User: The target is a nucleoside triphosphate pyrophosphatase from Geomicrobium, or possibly one domain of it, and the design is a 63-residue minibinder.

Target sequence: MKLILASKSPRRIQLLEEMGYEFEIRTRSVKECFDDTSSSNEKAVRLAKEKAVAQRDALKENEVILTADTIVDGGKMLGKPKTKEEAKQMLRTLSGSTHRVVTGVYIGSFLTHVQFSVETIVHFKLLTEVEVNHYTNTKEPYDKAGAYGINGYAALFIDRIEGDYYNVVGLPLSRVYKELQTFGVVPTWAQDE

Starting binder: MVTERQRRRLERLAENGEIHEDAVPKVIRKIEEGDREQIRAYLEIIARRNGLDLRELEAIFLQ

A model of the two together, with the target as the first chain:
Amino acid sequence: MKLILASKSPRRIQLLEEMGYEFEIRTRSVKECFDDTSSSNEKAVRLAKEKAVAQRDALKENEVILTADTIVDGGKMLGKPKTKEEAKQMLRTLSGSTHRVVTGVYIGSFLTHVQFSVETIVHFKLLTEVEVNHYTNTKEPYDKAGAYGINGYAALFIDRIEGDYYNVVGLPLSRVYKELQTFGVVPTWAQDE
Amino acid sequence: MVTERQRRRLERLAENGEIHEDAVPKVIRKIEEGDREQIRAYLEIIARRNGLDLRELEAIFLQ
């Protein structure tokens, strides 16, 4: 089975490459349907599903698609900041508190699919205004939900996490590995010779 | 050629949500093409995803 990653996220690409997966990147434009009644878990799964379904008719019989979508929930859903001021406000919301990072995942072929969500709880230290100002002057906040990335400078802001670290980066690798195996997709180092 | 037993089993799998409804004609086409290796790969996925007996499926589709 051939793995198709339906994401342009550099973080997801790097994670899969580092774990030894071979894959093709294939994305298609998706019109997002907004639904105000959904929980963060339901929305993350729905967004991931929409990306996959947009391509399902074009999947070859030996192809398996993987999609994901990540939401930062600090009492309300935090998207990617559009301005520096928005990024600062998101960080102030997360400062000195806990929040949820929820990734929805869809894995499927023409035959069948699985969809699920994974949640990680992240504990931020209390941030000073100087730290918020310095961090938002970098380029890190502006392509990430919640205005931060755990695998960059914001590592210094995190006291601890409860759950899968890689889920916060962008893919819940252990659960993704488990589900990909059921579709006959394994890393190159885990193939029988 | 697809047997009536094979068609009924595929339709039941789809009715139970164990495969997509629109997968049925595609699997039938692969059976008619005689691609036994690809059919076995499908049965393995179906069995693993749904907790089904692979040997029972093989008896229906690869006998």
């Amino acid at each position: 089975m051939k793995l198709i990653l339906a994401s342009k996220s550099p973080r997801r690409i790097q994670l899969l490459e580092e774990m030894g997966y071979e894959f093709e990147i294939r994305t298609r434009s998706v019109k997002e349907c907004f639904d105000d009644t959904s929980s963060s878990n339901e929305k993350a799964v729905r967004l991931a599903k929409e990306k996959a379904v947009a391509q399902r008719d074009a999947l070859k019989e030996n192809e398996v698609i993987l999609t994901a979508d990540t939401i930062v929930d600090g009492g309300k859903m935090l998207g990617k900041p559009k301005t520096k001021e928005e990024a600062k406000q998101m960080l102030r919301t997360l400062s000195g508190s806990t929040h949820r990072v929820v990734t929805g995942v869809y894995i499927g072929s023409f035959l069948t699919h699985v969809q699920f969500s994974v949640e990680t709880i992240v504990h931020f230290k209390l941030l000073t205004e100087v730290e918020v100002n310095h961090y938002t002057n970098t380029k890190e906040p502006y392509d990430k939900a919640g205005a931060y990335g755990i695998n960059g400078y914001a590592a210094l802001f995190i006291d601890r996490i409860e759950g899968d670290y890689y889920n916060v980066v962008g893919l819940p690798l252990s659960r993704v590995y488990k589900e990909l195996q059921t579709f006959g997709v394994v890393p190159t180092w885990a193939q029988d010779e | 050629m697809v047997t009536e037993r094979q068609r009924r089993r595929l339709e039941r799998l789809a009715e139970n949500g164990e495969i997509h409804e629109d997968a049925v004609p595609k699997v039938i086409r692969k059976i008619e093409e005689g691609d036994r290796e690809q059919i076995r790969a499908y049965l393995e996925i179906i069995a693993r995803r749904n907790g089904l007996d692979l040997r029972e499926l093989e008896a229906i589709f690869l006998q």

What is the site like?

Reply: It includes the target's Phe110 and Leu111 loop, the adjoining strand from Thr112 to Val114, a polar stretch from Arg56 to Asn62, and a helix carrying Glu179 to Phe183. All structures and binding outcomes here are computed, not measured. Each candidate mutates the reference, the best binder so far.

User: What would you expect with glutamine in place of Arg49?

Reply: Probably weaker binding. This helix 3 arginine forms a salt bridge with the target's Glu179, hydrogen-bonds to Thr182 and lies against Val114 and Phe183. Glutamine is shorter and uncharged, which may explain why no reliable pose emerges.

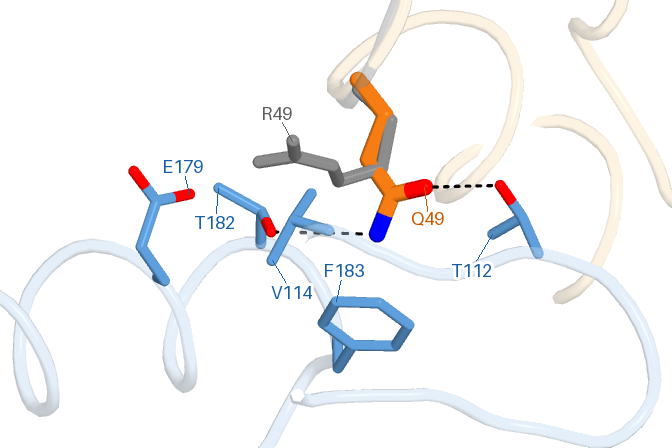
Glutamine in place of Arg49 near the target's Glu179 and Thr182, with the old side chain gray, the new orange and target residues blue. Dashes in these pictures mark polar contacts in a single prediction; the text goes by what most predictions agree on, which may be fewer bonds.

User: Is binding lost with leucine in place of Ile46?

Reply: Yes, predicted binding declines sharply, and the pose is uncertain. Ile46, in helix 3, only grazes the target's Leu111, so its contacts don't explain this.

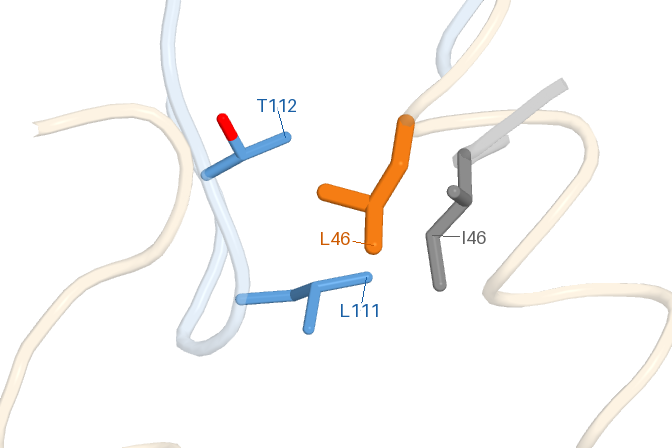
Leucine in place of Ile46, near the target's Leu111 and Thr112.

User: Should phenylalanine in place of Ile19 count as a gain?

Reply: No, it loses predicted binding. This loop position keeps the target's Leu111 and adds Thr112, but the binder's Ala23 loses Phe110 and nearby backbone hydrogen bonds rearrange. The ring may shift the loop.

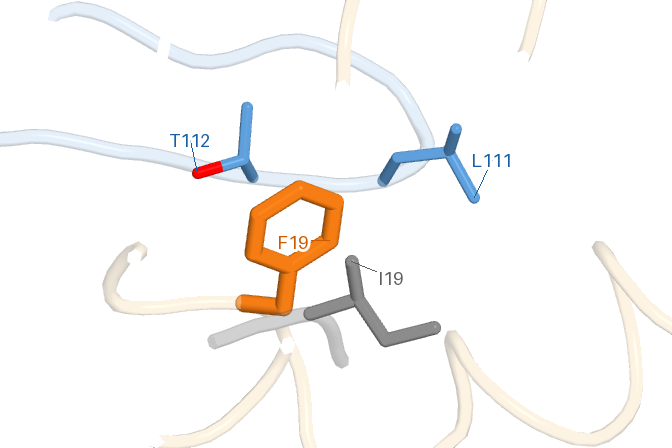
Phenylalanine in place of Ile19, beside the target's Leu111 and Thr112.

User: Does lysine in place of Val27 strengthen binding?

Reply: No, modelled binding weakens greatly, with no dependable pose. Val27, in helix 2, rests on the target's Phe110, a nonpolar spot that probably suits a charge poorly.

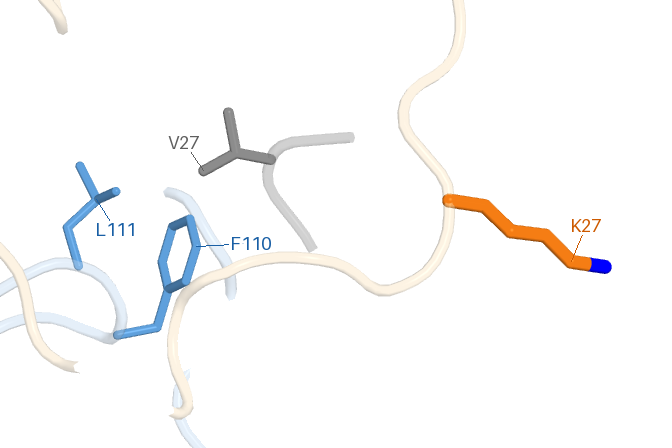
Lysine in place of Val27, overlaid on the reference pose near the target's Phe110 and Leu111.

User: What about phenylalanine in place of Lys30, with valine in place of Gln38?

Reply: Expect weaker binding. In helix 2, Phe30 reaches the target's Phe110 but gives up lysine's salt bridge with Glu61. In helix 3, Val38 loses glutamine's faint contacts. Either could be responsible.

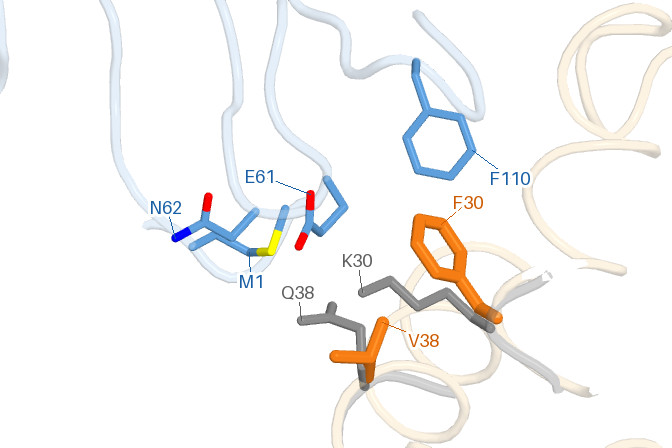
Phenylalanine in place of Lys30 and valine in place of Gln38, near the target's Glu61, Asn62 and Phe110.

User: Is binding lost with phenylalanine in place of Asp22 and asparagine in place of Ala23?

Reply: Yes, predicted binding falls steeply, leaving no trustworthy pose. Both sit in helix 2. Removing Asp22 should relieve repulsion from the target's Asp57, but polar asparagine may fit badly where alanine meets Phe110 and Leu111. Neither mutation is isolated.

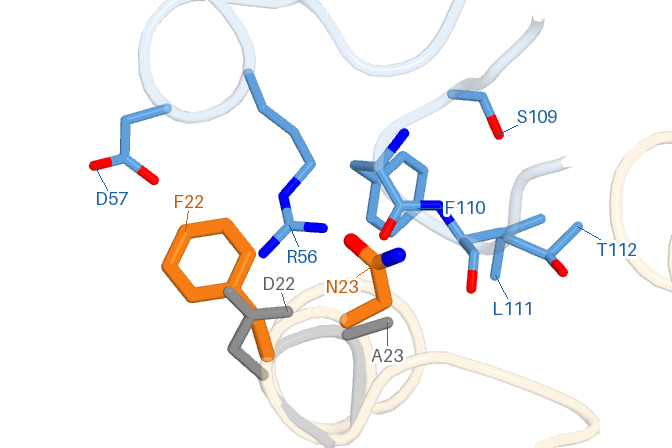
Phenylalanine in place of Asp22 and asparagine in place of Ala23, overlaid on the reference pose near the target's Asp57, Phe110 and Leu111.

User: Is glycine in place of Ala23, with valine in place of Ile45, a gain?

Reply: No, computed binding drops. Gly23 only brushes the target's Phe110 and Leu111, while Val45, in helix 3, keeps Phe183 but loses Met1. Both smaller residues plausibly loosen the packing.

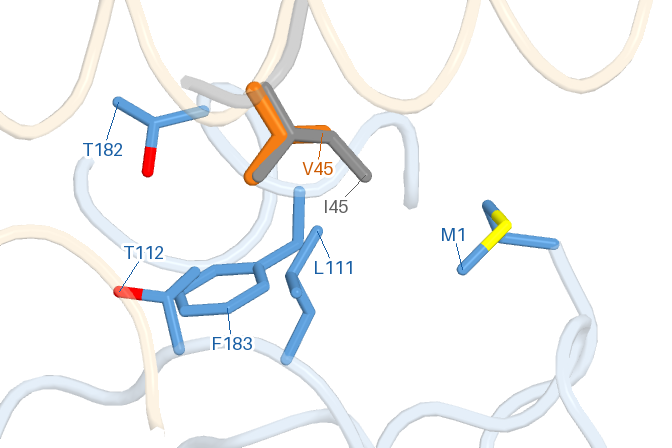
Valine in place of Ile45, near the target's Met1 and Phe183.

User: Does tyrosine in place of His20 bind more strongly than the reference?

Reply: Yes, much stronger binding is predicted, and this candidate becomes the reference. Like histidine, this loop tyrosine contacts the target's Leu111, Thr112 and His113. It gives up a hydrogen bond to the Phe110 backbone, but adds one to Tyr106 and packs against Arg56 and Phe110. The larger ring seems to fill the site better.

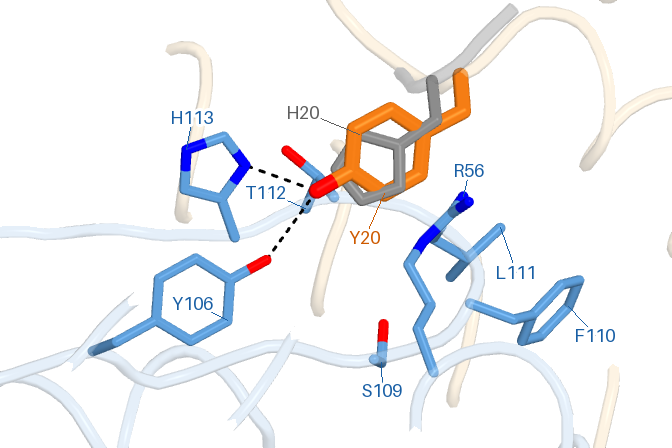
Tyrosine in place of His20, among the target's Arg56, Tyr106, Phe110 and His113.

User: What would you expect from glutamate in place of Gln38 and isoleucine in place of Ala41?

Reply: Expect roughly unchanged binding, so the reference stays. In helix 3, Ile41 gains packing on the target's Met1, while Glu38 eases away from Asn62 and the binder's Lys26 and Tyr42 lose interactions with Glu61. These changes may cancel.

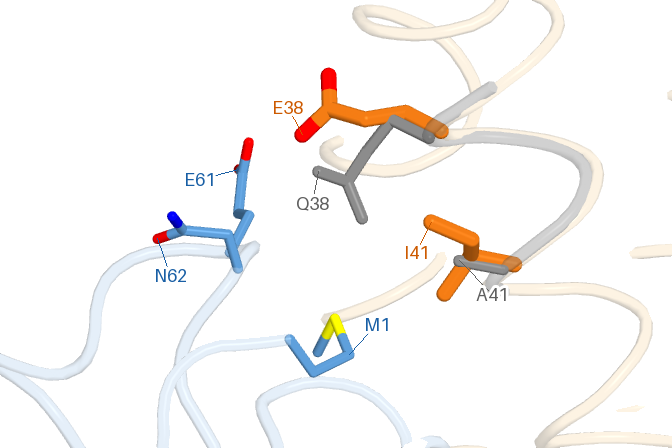
Glutamate in place of Gln38 and isoleucine in place of Ala41, near the target's Met1 and Asn62.

User: Is binding lost with valine in place of Arg49?

Reply: Yes, predicted binding declines. Valine still touches the target's Thr112, Val114 and Phe183, but loses the Glu179 salt bridge and Thr182 hydrogen bond. Together with glutamine, this suggests that arginine's reach and charge matter.

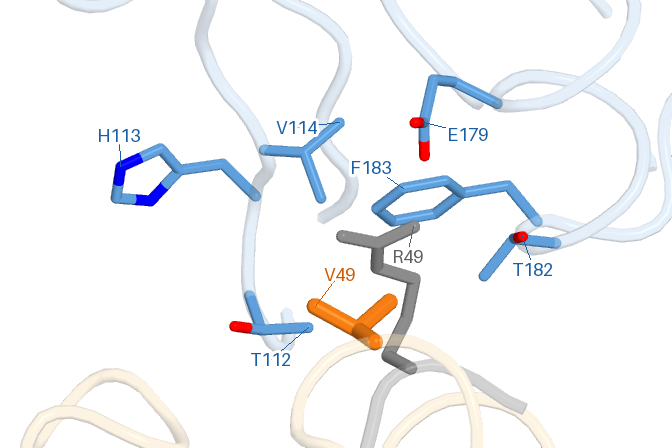
Valine in place of Arg49, near the target's Val114, Glu179 and Thr182.

User: Should proline in place of Asp22, with glutamine in place of Arg48, count as a gain?

Reply: No, the predicted loss is large and the pose unresolved. In the reference, Asp22 pairs with the target's Arg56, and Arg48, in helix 3, hydrogen-bonds to the Gln181 backbone and touches Thr182. Proline removes a charge and may disturb helix 2, while glutamine may fall short.

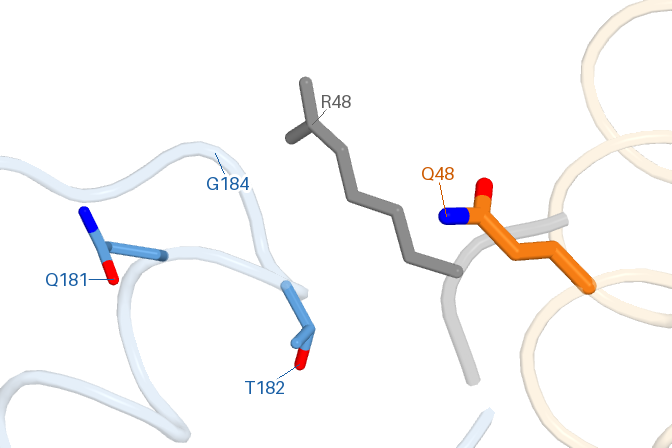
Glutamine in place of Arg48, near the target's Gln181 and Thr182.

User: Does phenylalanine in place of Tyr20 strengthen binding?

Reply: No, modelled binding weakens. The ring keeps the same neighbours, but the hydrogen bonds to the target's Tyr106 and His113 disappear, pointing to a role for the hydroxyl.

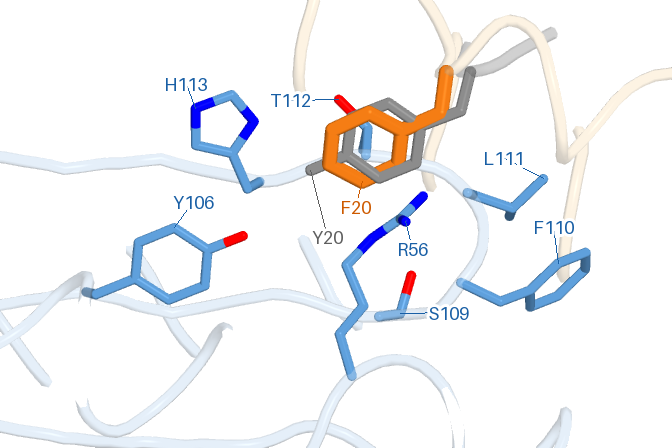
Phenylalanine in place of Tyr20, near the target's Tyr106 and His113.

User: What about leucine in place of Ala23 and isoleucine in place of Tyr42?

Reply: Expect far weaker binding, with no settled pose. Tyr42, in helix 3, packs against the target's Glu61, Phe110 and Leu111 and hydrogen-bonds to the Glu61 backbone. Isoleucine lacks its ring and hydroxyl, and Leu23 may crowd Phe110 and Leu111. Either could contribute.

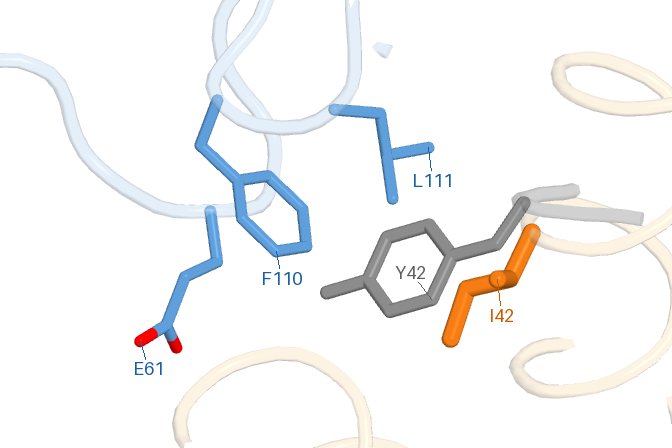
Isoleucine in place of Tyr42, overlaid on the reference pose near the target's Glu61, Phe110 and Leu111.

User: Is binding lost with leucine in place of Lys26 and threonine in place of Ile45?

Reply: Yes, computed binding declines greatly. Leu26, in helix 2, keeps the target's Phe110 but loses Glu61. Thr45 gains a hydrogen bond to the Thr182 backbone but loses Met1 and Leu111. That bond apparently cannot offset the combined losses.

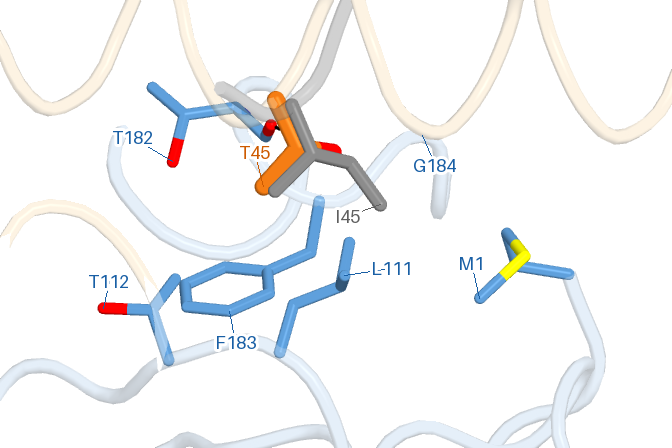
Threonine in place of Ile45, near the target's Met1, Leu111, Thr182 and Phe183.

User: Is arginine in place of Lys26, with methionine in place of Gln38, a gain?

Reply: Yes, it gains predicted binding, and both mutations join the reference. Arg26 keeps lysine's packing and adds a salt bridge with the target's Glu61 and a hydrogen bond to the Leu59 backbone, though the binder's Asp22 and Lys30 lose their salt bridges. Met38 touches Asn62 as glutamine does. The contacts point to arginine, but don't isolate its contribution.

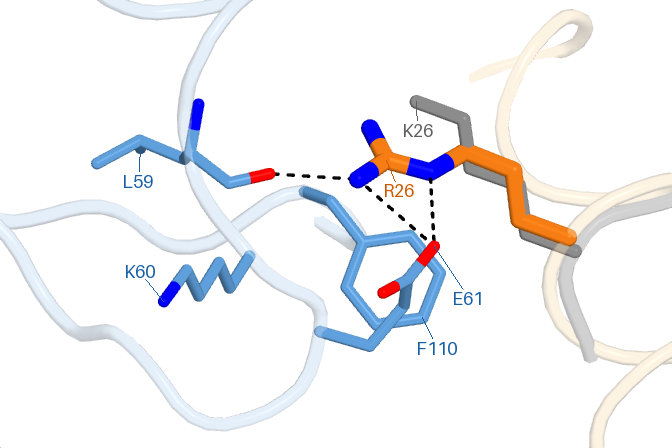
Arginine in place of Lys26, beside the target's Leu59, Glu61 and Phe110.

User: Does threonine in place of Tyr20 bind more strongly than the reference?

Reply: No, predicted binding is much weaker. Threonine hydrogen-bonds to the backbone of the target's Phe110 and Leu111, but loses the ring's packing and the bonds to Tyr106 and His113. It is probably too small.

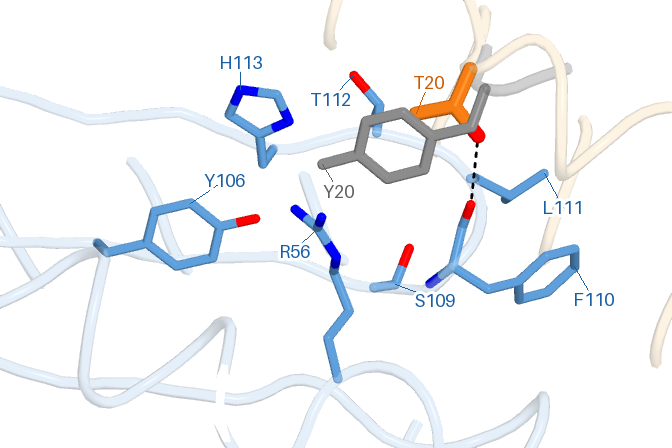
Threonine in place of Tyr20, near the target's Tyr106, Phe110, Leu111 and His113.

User: What would you expect from arginine in place of Tyr20 and alanine in place of Arg29?

Reply: Likely much weaker binding. Arg20 loses the bonds to the target's Tyr106 and His113 and brings positive charge beside Arg56. Arg29, in helix 2, only skims Glu61, so position 20 is the likelier cause.

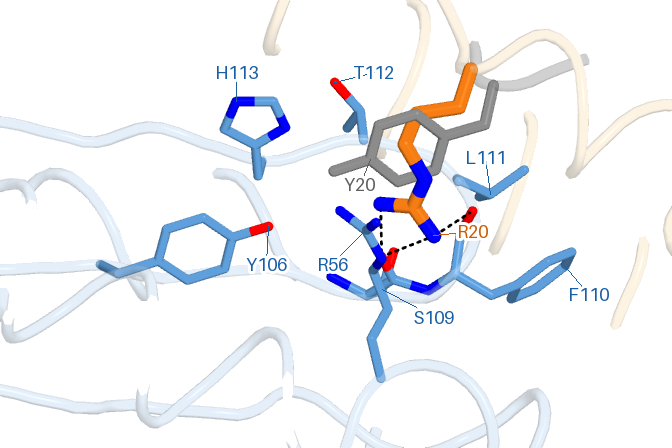
Arginine in place of Tyr20, near the target's Arg56, Tyr106 and Leu111.

User: Is binding lost with phenylalanine in place of Arg26?

Reply: Yes, predicted binding falls sharply. The ring still lies against the target's Glu61 and Phe110, but cannot form the Glu61 salt bridge or Leu59 hydrogen bond. The binder's Asp22 and Lys30 regain their salt bridges, apparently without compensating.

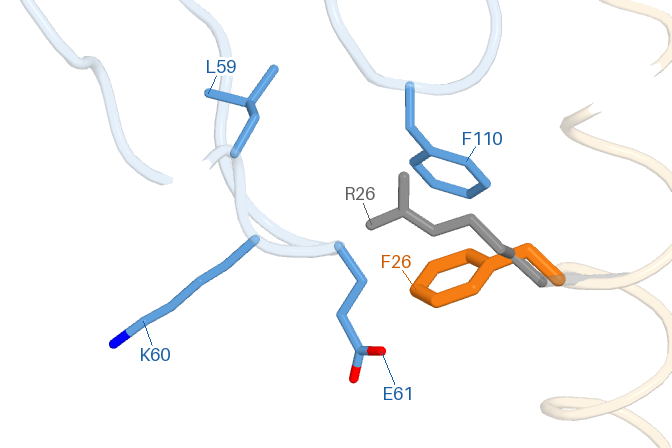
Phenylalanine in place of Arg26, near the target's Leu59, Glu61 and Phe110.

User: Which design is best overall?

Reply: The one with tyrosine in place of His20, arginine in place of Lys26 and methionine in place of Gln38. Its modelled interface is confident, and its predicted binding far exceeds the starting binder's.

Final binder: MVTERQRRRLERLAENGEIYEDAVPRVIRKIEEGDREMIRAYLEIIARRNGLDLRELEAIFLQ

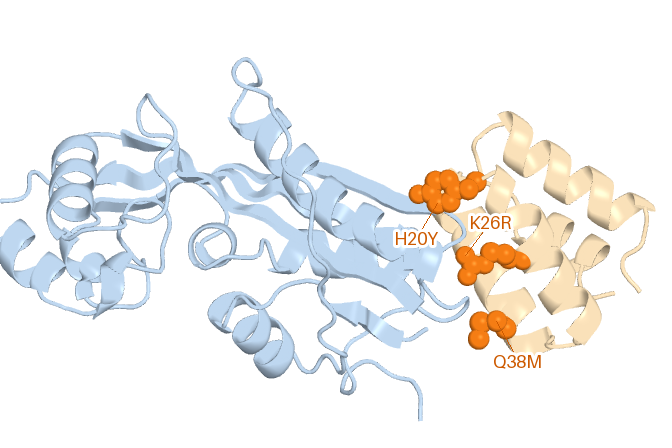
The final complex, with the target pale blue, the binder pale orange and the mutated side chains as orange spheres.

User: What does this target want from a binder?

Reply: The predictions favor nonpolar packing around the target's Phe110 and Leu111, bordered by polar anchors. Binder position 20 does best with tyrosine, whose ring packs while it hydrogen-bonds to Tyr106 and His113. Arginine suits position 26, facing the target's Leu59 and Glu61, and position 49, facing Glu179 and Thr182. The binder's Ile19, Val27 and Ile46 are best kept, as are Ala23, Tyr42, Ile45 and Arg48, though evidence for those four comes from paired mutations. Position 38 seems more tolerant.

The predictions argue against charge at position 27, a small or positive residue at 20, extra bulk at 19, and trading either arginine anchor for nonpolar contact alone.